Designing a nanobody against a SnoaL-like protein

The target is a SnoaL-like domain-containing protein from Pseudomonadota. The site combines a partly hydrophobic helix face with neighbouring loops and strands.

Target sequence: MTANFTGPLEDRVAIREVIETYADAVNRFDEELWASLWVEDSHWDLSHYPELGIVNGKRAIVDLWRSAMPAYPQLSFMVTIGAIRVDGDAAEARAYISEVYAEPGTERDKRARACYNDRLVRRDGRWFLQSRVFNIIHQT

Starting nanobody: QLQLVESGGGLVQAGGSMRLSCAASGTFNILVMGWHRQAPGKQRELVAKILVGVESYDDSVKGRFTISRDNTKNTVYLQMNSLKVEDTAVYYCAAAVGFRGDDIYWGQGTQVTVSS

A model of the two together, with the target as the first chain:
Amino acid sequence: MTANFTGPLEDRVAIREVIETYADAVNRFDEELWASLWVEDSHWDLSHYPELGIVNGKRAIVDLWRSAMPAYPQLSFMVTIGAIRVDGDAAEARAYISEVYAEPGTERDKRARACYNDRLVRRDGRWFLQSRVFNIIHQT
Amino acid sequence: QLQLVESGGGLVQAGGSMRLSCAASGTFNILVMGWHRQAPGKQRELVAKILVGVESYDDSVKGRFTISRDNTKNTVYLQMNSLKVEDTAVYYCAAAVGFRGDDIYWGQGTQVTVSS
């Protein structure tokens, strides 16, 4: 049976904090903080929606996020981490996302549950998101 | 509600050119505009899109098709040159205003027929 949390404790704590900081930056609409979590050669895989696809490179990732977030002024973004597996300067993580948001032009709250499958890299003593793969679980 | 209206389709001979237009109505901040196509008996496939100012193309149309966007009119264009019979399809405009499936809007489609 493979454990969900493997590798050095200090690395697992640091990675947990990257993923939780991501959620905090989303909830506070903090672009600078959100951007700081991505390495330059990173990938945001939104290909669950073919129209969005895979967004390659930190600049494009941040540009998309900045442009999209004003549509969700009351977004609540919650995360529960399911796994962190460290292998040297690389790691994998699985994070479950619960979001509540208002659709523009409506009074109706919408809910989404999703999963991110992440790869992270350590550079200069810090951990960064190298890729996040988004998959929807359920939305209303 | 965002509405998308395509125009510019029709019949053209192989080697010819055609320009499609798609105008978006509404006050939404549009993140992505693009074109998809569906040939008879095939699945709808991405042709070209503009995502936050970055153009991308399906390999089958690179060098022949050019996508452009007029942000002041919320209108996207697809210039199609050196048309081949294989480009025959219904072309659909798509736009996304967010990161969710129900934030993605489609036009009614316009037929492009390339004859030999």

On the target, the helix presents residues from R59 to M69, the loops supply Y49, E51, L52 and Y72, and the strands add W44, E99 and Y101. Numbering is sequential along each chain and follows no antibody scheme. All structures and binding effects here, however plausible, are computed rather than measured. Each candidate edits the reference, the best nanobody so far, which is initially the starting one.

1. The first candidate changes F to L at position 28, L to M at 51, R to V at 100 and G to V at 101. Predicted affinity decreases. In the reference, binder R100 forms a salt bridge with target E99, which valine cannot do. That may contribute, but with four edits and no reliable model of the complex, the cause stays open.

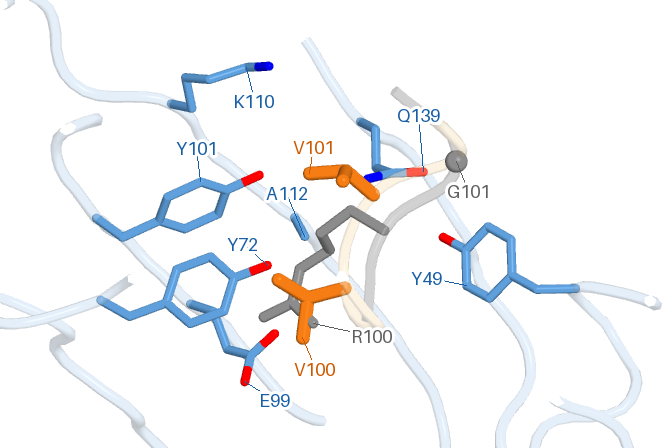
R to V at position 100 and G to V at 101 near target Y49, E99 and Y101, with old side chains gray, new ones orange and target residues blue. Here and below, any dashes link polar atoms that lie close in one sampled model; the discussion ignores those that don't recur across predictions.

2. Next come V to A at position 32, G to R at 53, G to D at 98 and R to K at 100. The predicted effect is positive, and this becomes the reference. Binder R53 makes a salt bridge to target D63, where glycine had no steady contact. Binder K100 keeps the bridge to target E99 and the packing on Y101, and also reaches Y72, L75 and Q139. The other two edited residues only graze the target, so R53 and K100 are the likelier contributors, though neither is isolated.

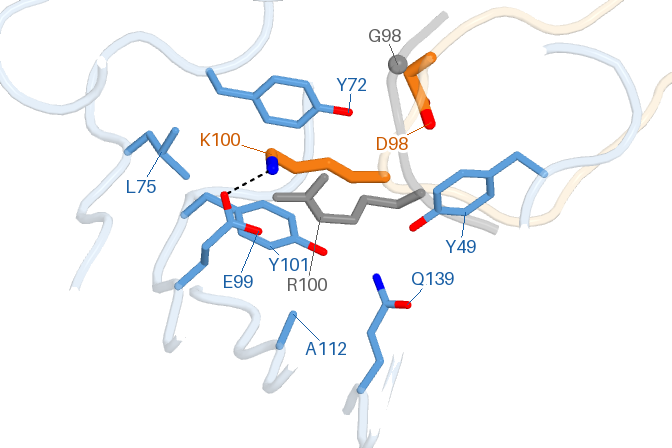
R to K at position 100 and G to D at 98, with target Y72, E99, Y101 and Q139.

3. With V to N at position 52, predicted affinity decreases sharply. The valine rests against target D63 and L64 on the helix, whereas the asparagine variant cannot be placed with confidence. Probably a polar amide is costly to bury against leucine.

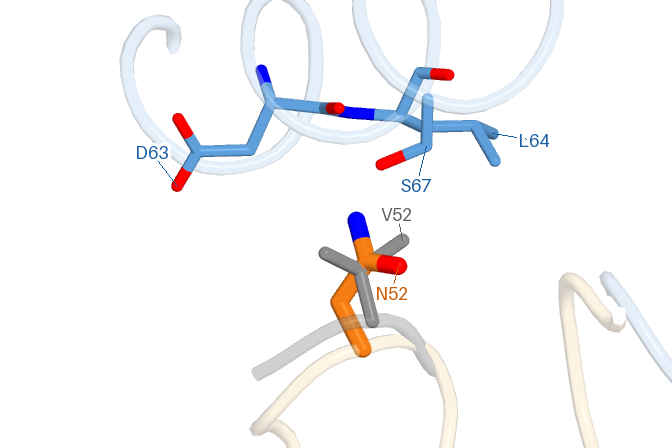
V to N at position 52, beside target D63, L64 and S67.

4. Changing V to D at position 54 gives a candidate superior by the score, and the edit is carried forward. Valine packs against target A60, while aspartate forms a salt bridge with target R59. That pairing appears to outweigh two like-charge approaches, binder D54 to target D63 and binder R53 to target R59.

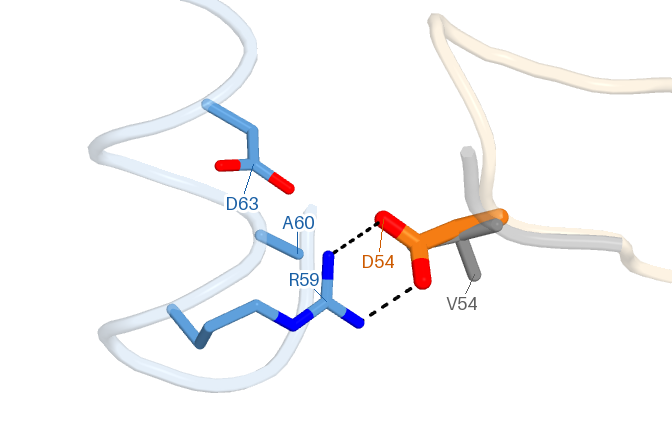
V to D at position 54, beside target R59, A60 and D63.

5. This candidate pairs L to F at position 31 with G to I at 101. The predicted effect is strongly negative. Binder L31 lies across target L64, S67 and A68, whereas phenylalanine meets target L52 and L64 and leaves the other two. Position 101 makes little contact either way. A poor fit of the ring on the helix is plausible, but losing glycine could also strain CDR3.

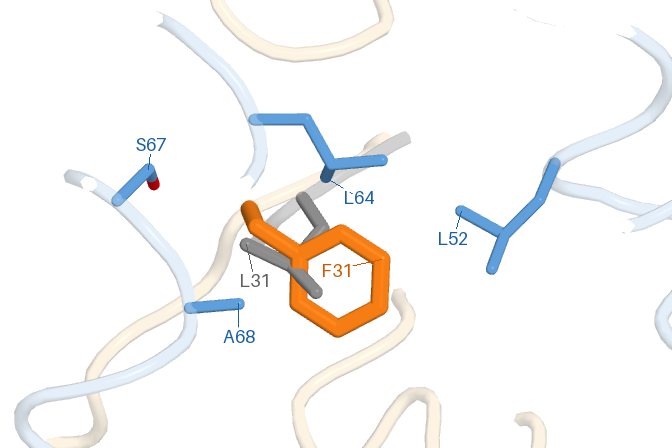
L to F at position 31, with target L52, L64, S67 and A68.

6. With R to G at position 53 and F to M at 99, the candidate is inferior by the score. Glycine gives up the bridge to target D63, and binder D54 loses its bridge to target R59 too. Methionine retains target W44, L64 and A68 but not L52 or M69. Either set of losses could account for the result.

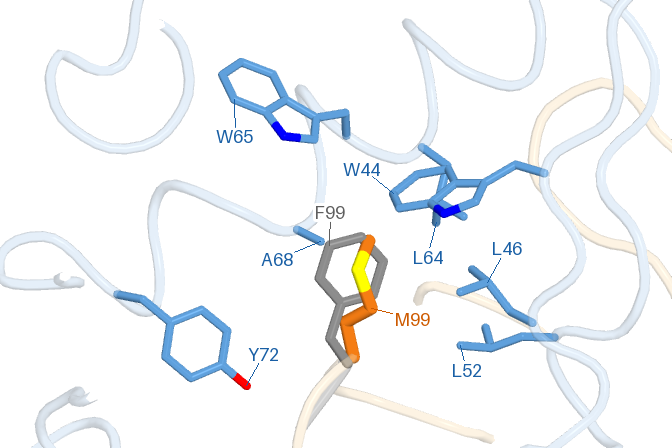
F to M at position 99, among target W44, L52, L64 and A68.

7. The edits are L to I at position 31, K to H at 49, L to T at 51 and K to P at 100. Predicted affinity decreases greatly, and no dependable pose emerges. All four original residues touch the target: the leucines pack on the helix, binder K49 hydrogen-bonds to the backbone of target E51 and L52, and binder K100 pairs with target E99. The damage cannot be apportioned.

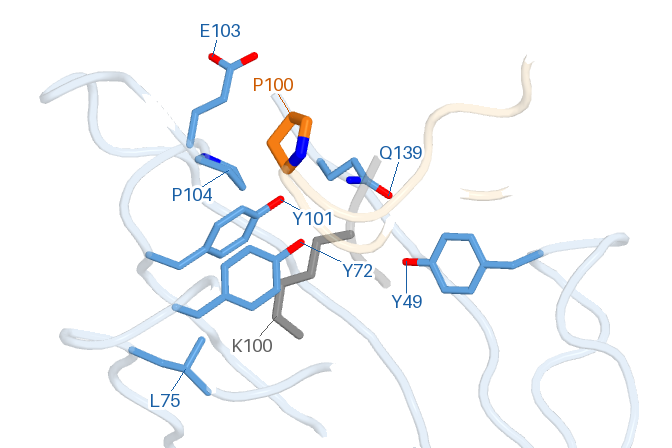
K to P at position 100, laid onto the reference pose near target Y72, Y101 and Q139.

8. For D to I at position 54, the predicted effect is large and negative. Isoleucine packs against target A60, as valine once did, and the salt bridge to target R59 disappears. Both hydrophobic residues trail aspartate, suggesting that charge pairing matters more here than a small nonpolar contact.

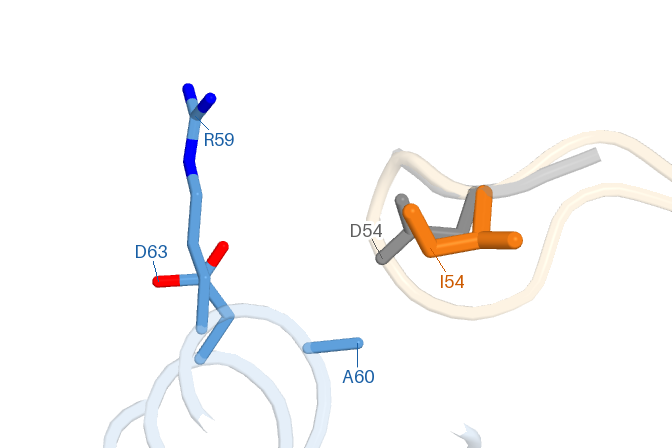
D to I at position 54, with target R59, A60 and D63.

9. Changing A to Y at position 94 leaves predicted affinity about the same, so the reference stands. Alanine hardly reaches target E51, while tyrosine packs against it and hydrogen-bonds to its backbone. However, binder H36 loses its own hydrogen bond to that glutamate, so gain and loss may cancel.

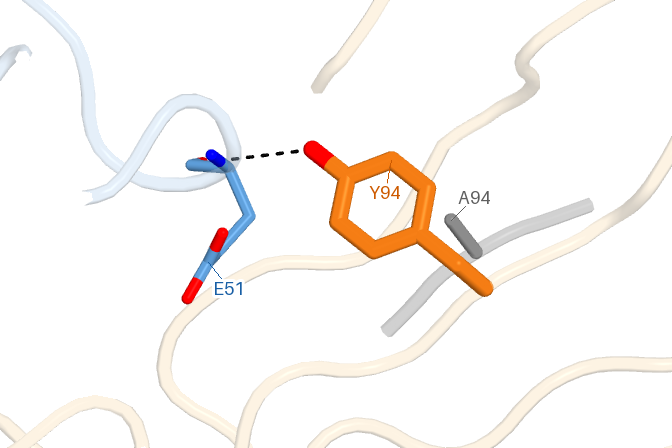
A to Y at position 94, next to target E51.

10. This candidate combines L to I at position 31, R to G at 53, D to T at 54 and F to S at 99. It is far inferior by the score. Its binding geometry is uncertain, but the edits remove both charged partners of target R59 and D63, along with the ring lying against target W44, A68 and M69. Several losses may add together.

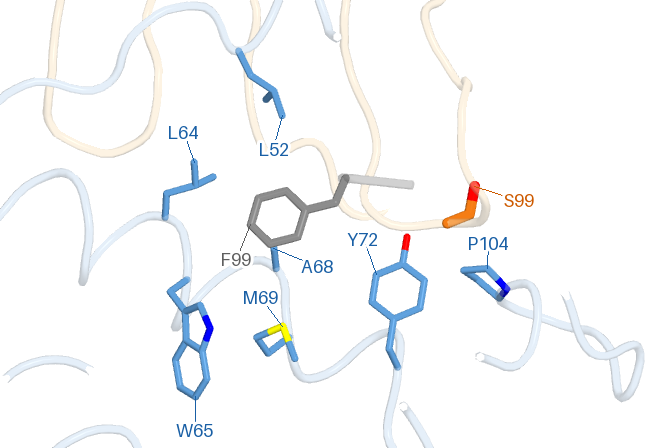
F to S at position 99, superimposed on the reference pose near target L64, A68 and M69.

11. With A to R at position 32, predicted affinity decreases. Arginine keeps alanine's packing on target E51 and adds a salt bridge, but binder H36 and K49 both lose hydrogen bonds to that residue. The new charge pair seems not to repay the network it displaces.

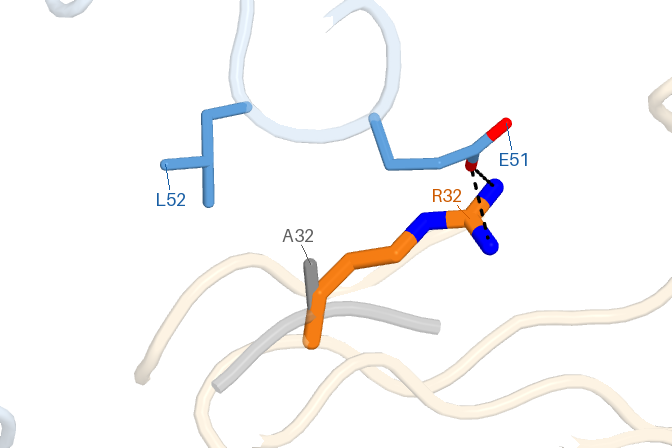
A to R at position 32, beside target E51 and L52.

12. Here the edits are D to E at position 98 and F to Y at 99. The predicted effect is roughly neutral, and neither is kept. Glutamate packs on target P104, which aspartate only brushes. Tyrosine retains target W44 and A68, trading phenylalanine's other contacts for target L46 and Y72. This patch apparently accepts another aromatic ring, though the edits could offset each other.

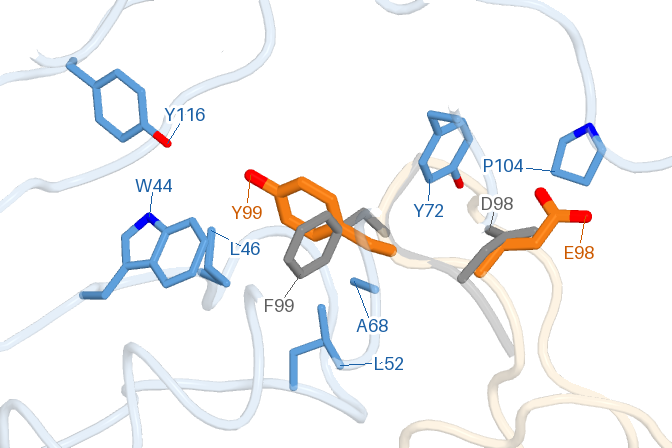
F to Y at position 99 and D to E at 98, with target W44, A68, Y72 and P104.

13. With G to S at position 101 and D to N at 102, predicted affinity increases, and both edits join the reference. Serine, like glycine, scarcely touches target Y49, but asparagine packs against it where aspartate made only glancing contact. Binder D98 gains a hydrogen bond to target Y72, while binder F99 loses target L64. A neutral amide may sit more comfortably against the tyrosine ring, although serine could also help by shaping the loop.

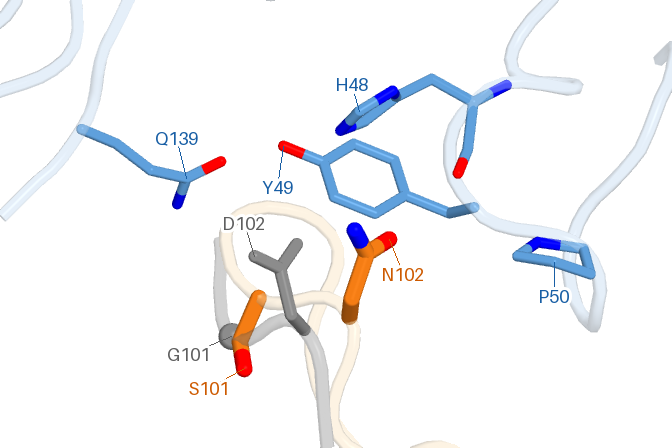
D to N at position 102 and G to S at 101, near target H48, Y49 and P50.

14. The candidate with R to K at position 53 and A to H at 94 is inferior by the score. Lysine still bridges to target D63, but loses arginine's packing on target R59 and approaches the like-charged R66. Histidine hydrogen-bonds to target E51 as binder H36 lets go. A similar exchange was neutral with tyrosine at 94, which points tentatively to the lysine.

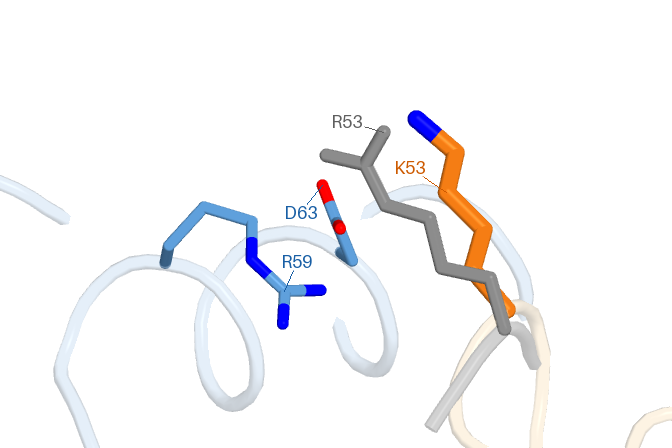
R to K at position 53, with target R59 and D63.

15. Next are L to P at position 51, D to G at 54, F to I at 99 and N to R at 102. The predicted effect is strongly negative. Positions 51 and 54 lose steady contact, and binder K49 loses its bonds to the target backbone, suggesting a disturbed CDR2. Isoleucine still meets target W44 and A68, and arginine engages target H48, Y49 and P50, apparently without compensating.

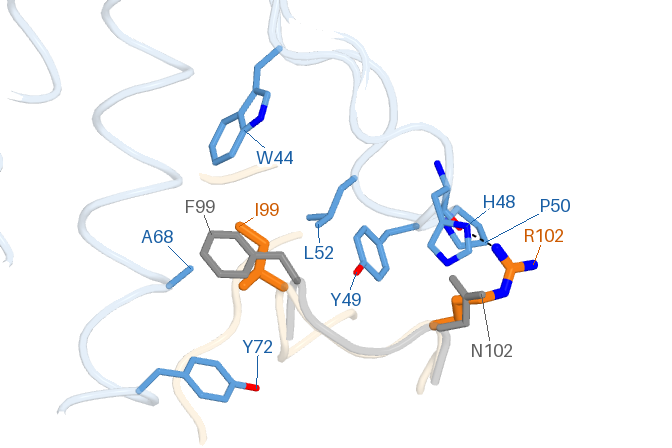
F to I at position 99 and N to R at 102, among target W44, H48, Y49 and A68.

16. With L to I at position 31 alone, predicted affinity decreases steeply. Isoleucine keeps target L64, S67 and A68 and adds L52, so the contacts do not explain the drop. Branching next to the backbone may suit CDR1 poorly. This edit could also have contributed in candidates 7 and 10.

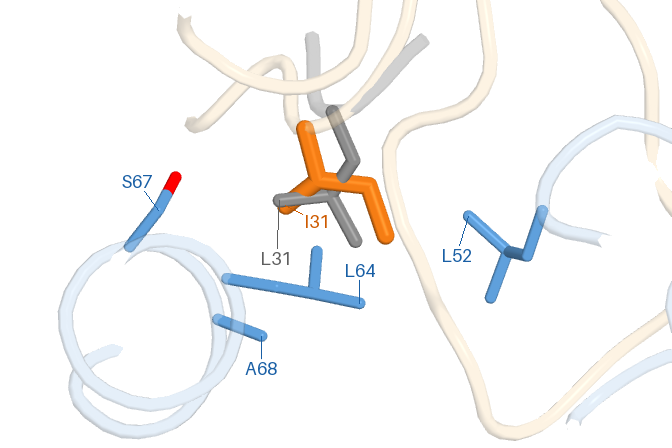
L to I at position 31, with target L52, L64, S67 and A68.

The best design is candidate 13, far superior to the start by the score and with a confidently predicted interface. It carries V to A at position 32, G to R at 53, V to D at 54, G to D at 98, R to K at 100, G to S at 101 and D to N at 102.

Final sequence: QLQLVESGGGLVQAGGSMRLSCAASGTFNILAMGWHRQAPGKQRELVAKILVRDESYDDSVKGRFTISRDNTKNTVYLQMNSLKVEDTAVYYCAAAVDFKSNDIYWGQGTQVTVSS

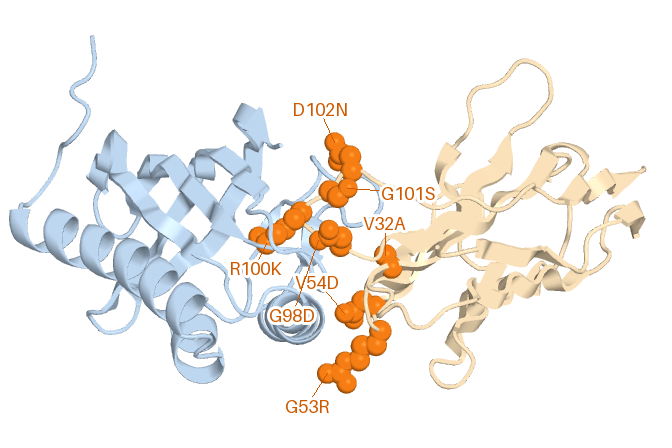
The whole final complex, with the target pale blue, the binder pale orange and side chains that differ from the start as orange spheres.

The predictions favor a binder that covers the target helix with well-fitted hydrophobic side chains: leucine at 31, valine at 52 and, on evidence from combined edits, leucine at 51 and an aromatic ring at 99. Beside these they favor complementary charges, most clearly aspartate at 54 for target R59, and probably arginine at 53 for target D63 and lysine at 100 for target E99. Serine at 101 and asparagine at 102 are favored as a pair near target Y49.

Around target E51, the models suggest preserving the hydrogen bonds from binder H36 and K49, with alanine sufficient at 32 and 94. Larger residues there add contacts but displace existing bonds, with no predicted gain. The clearest things to avoid are isoleucine at 31, asparagine at 52 and a hydrophobic residue at 54.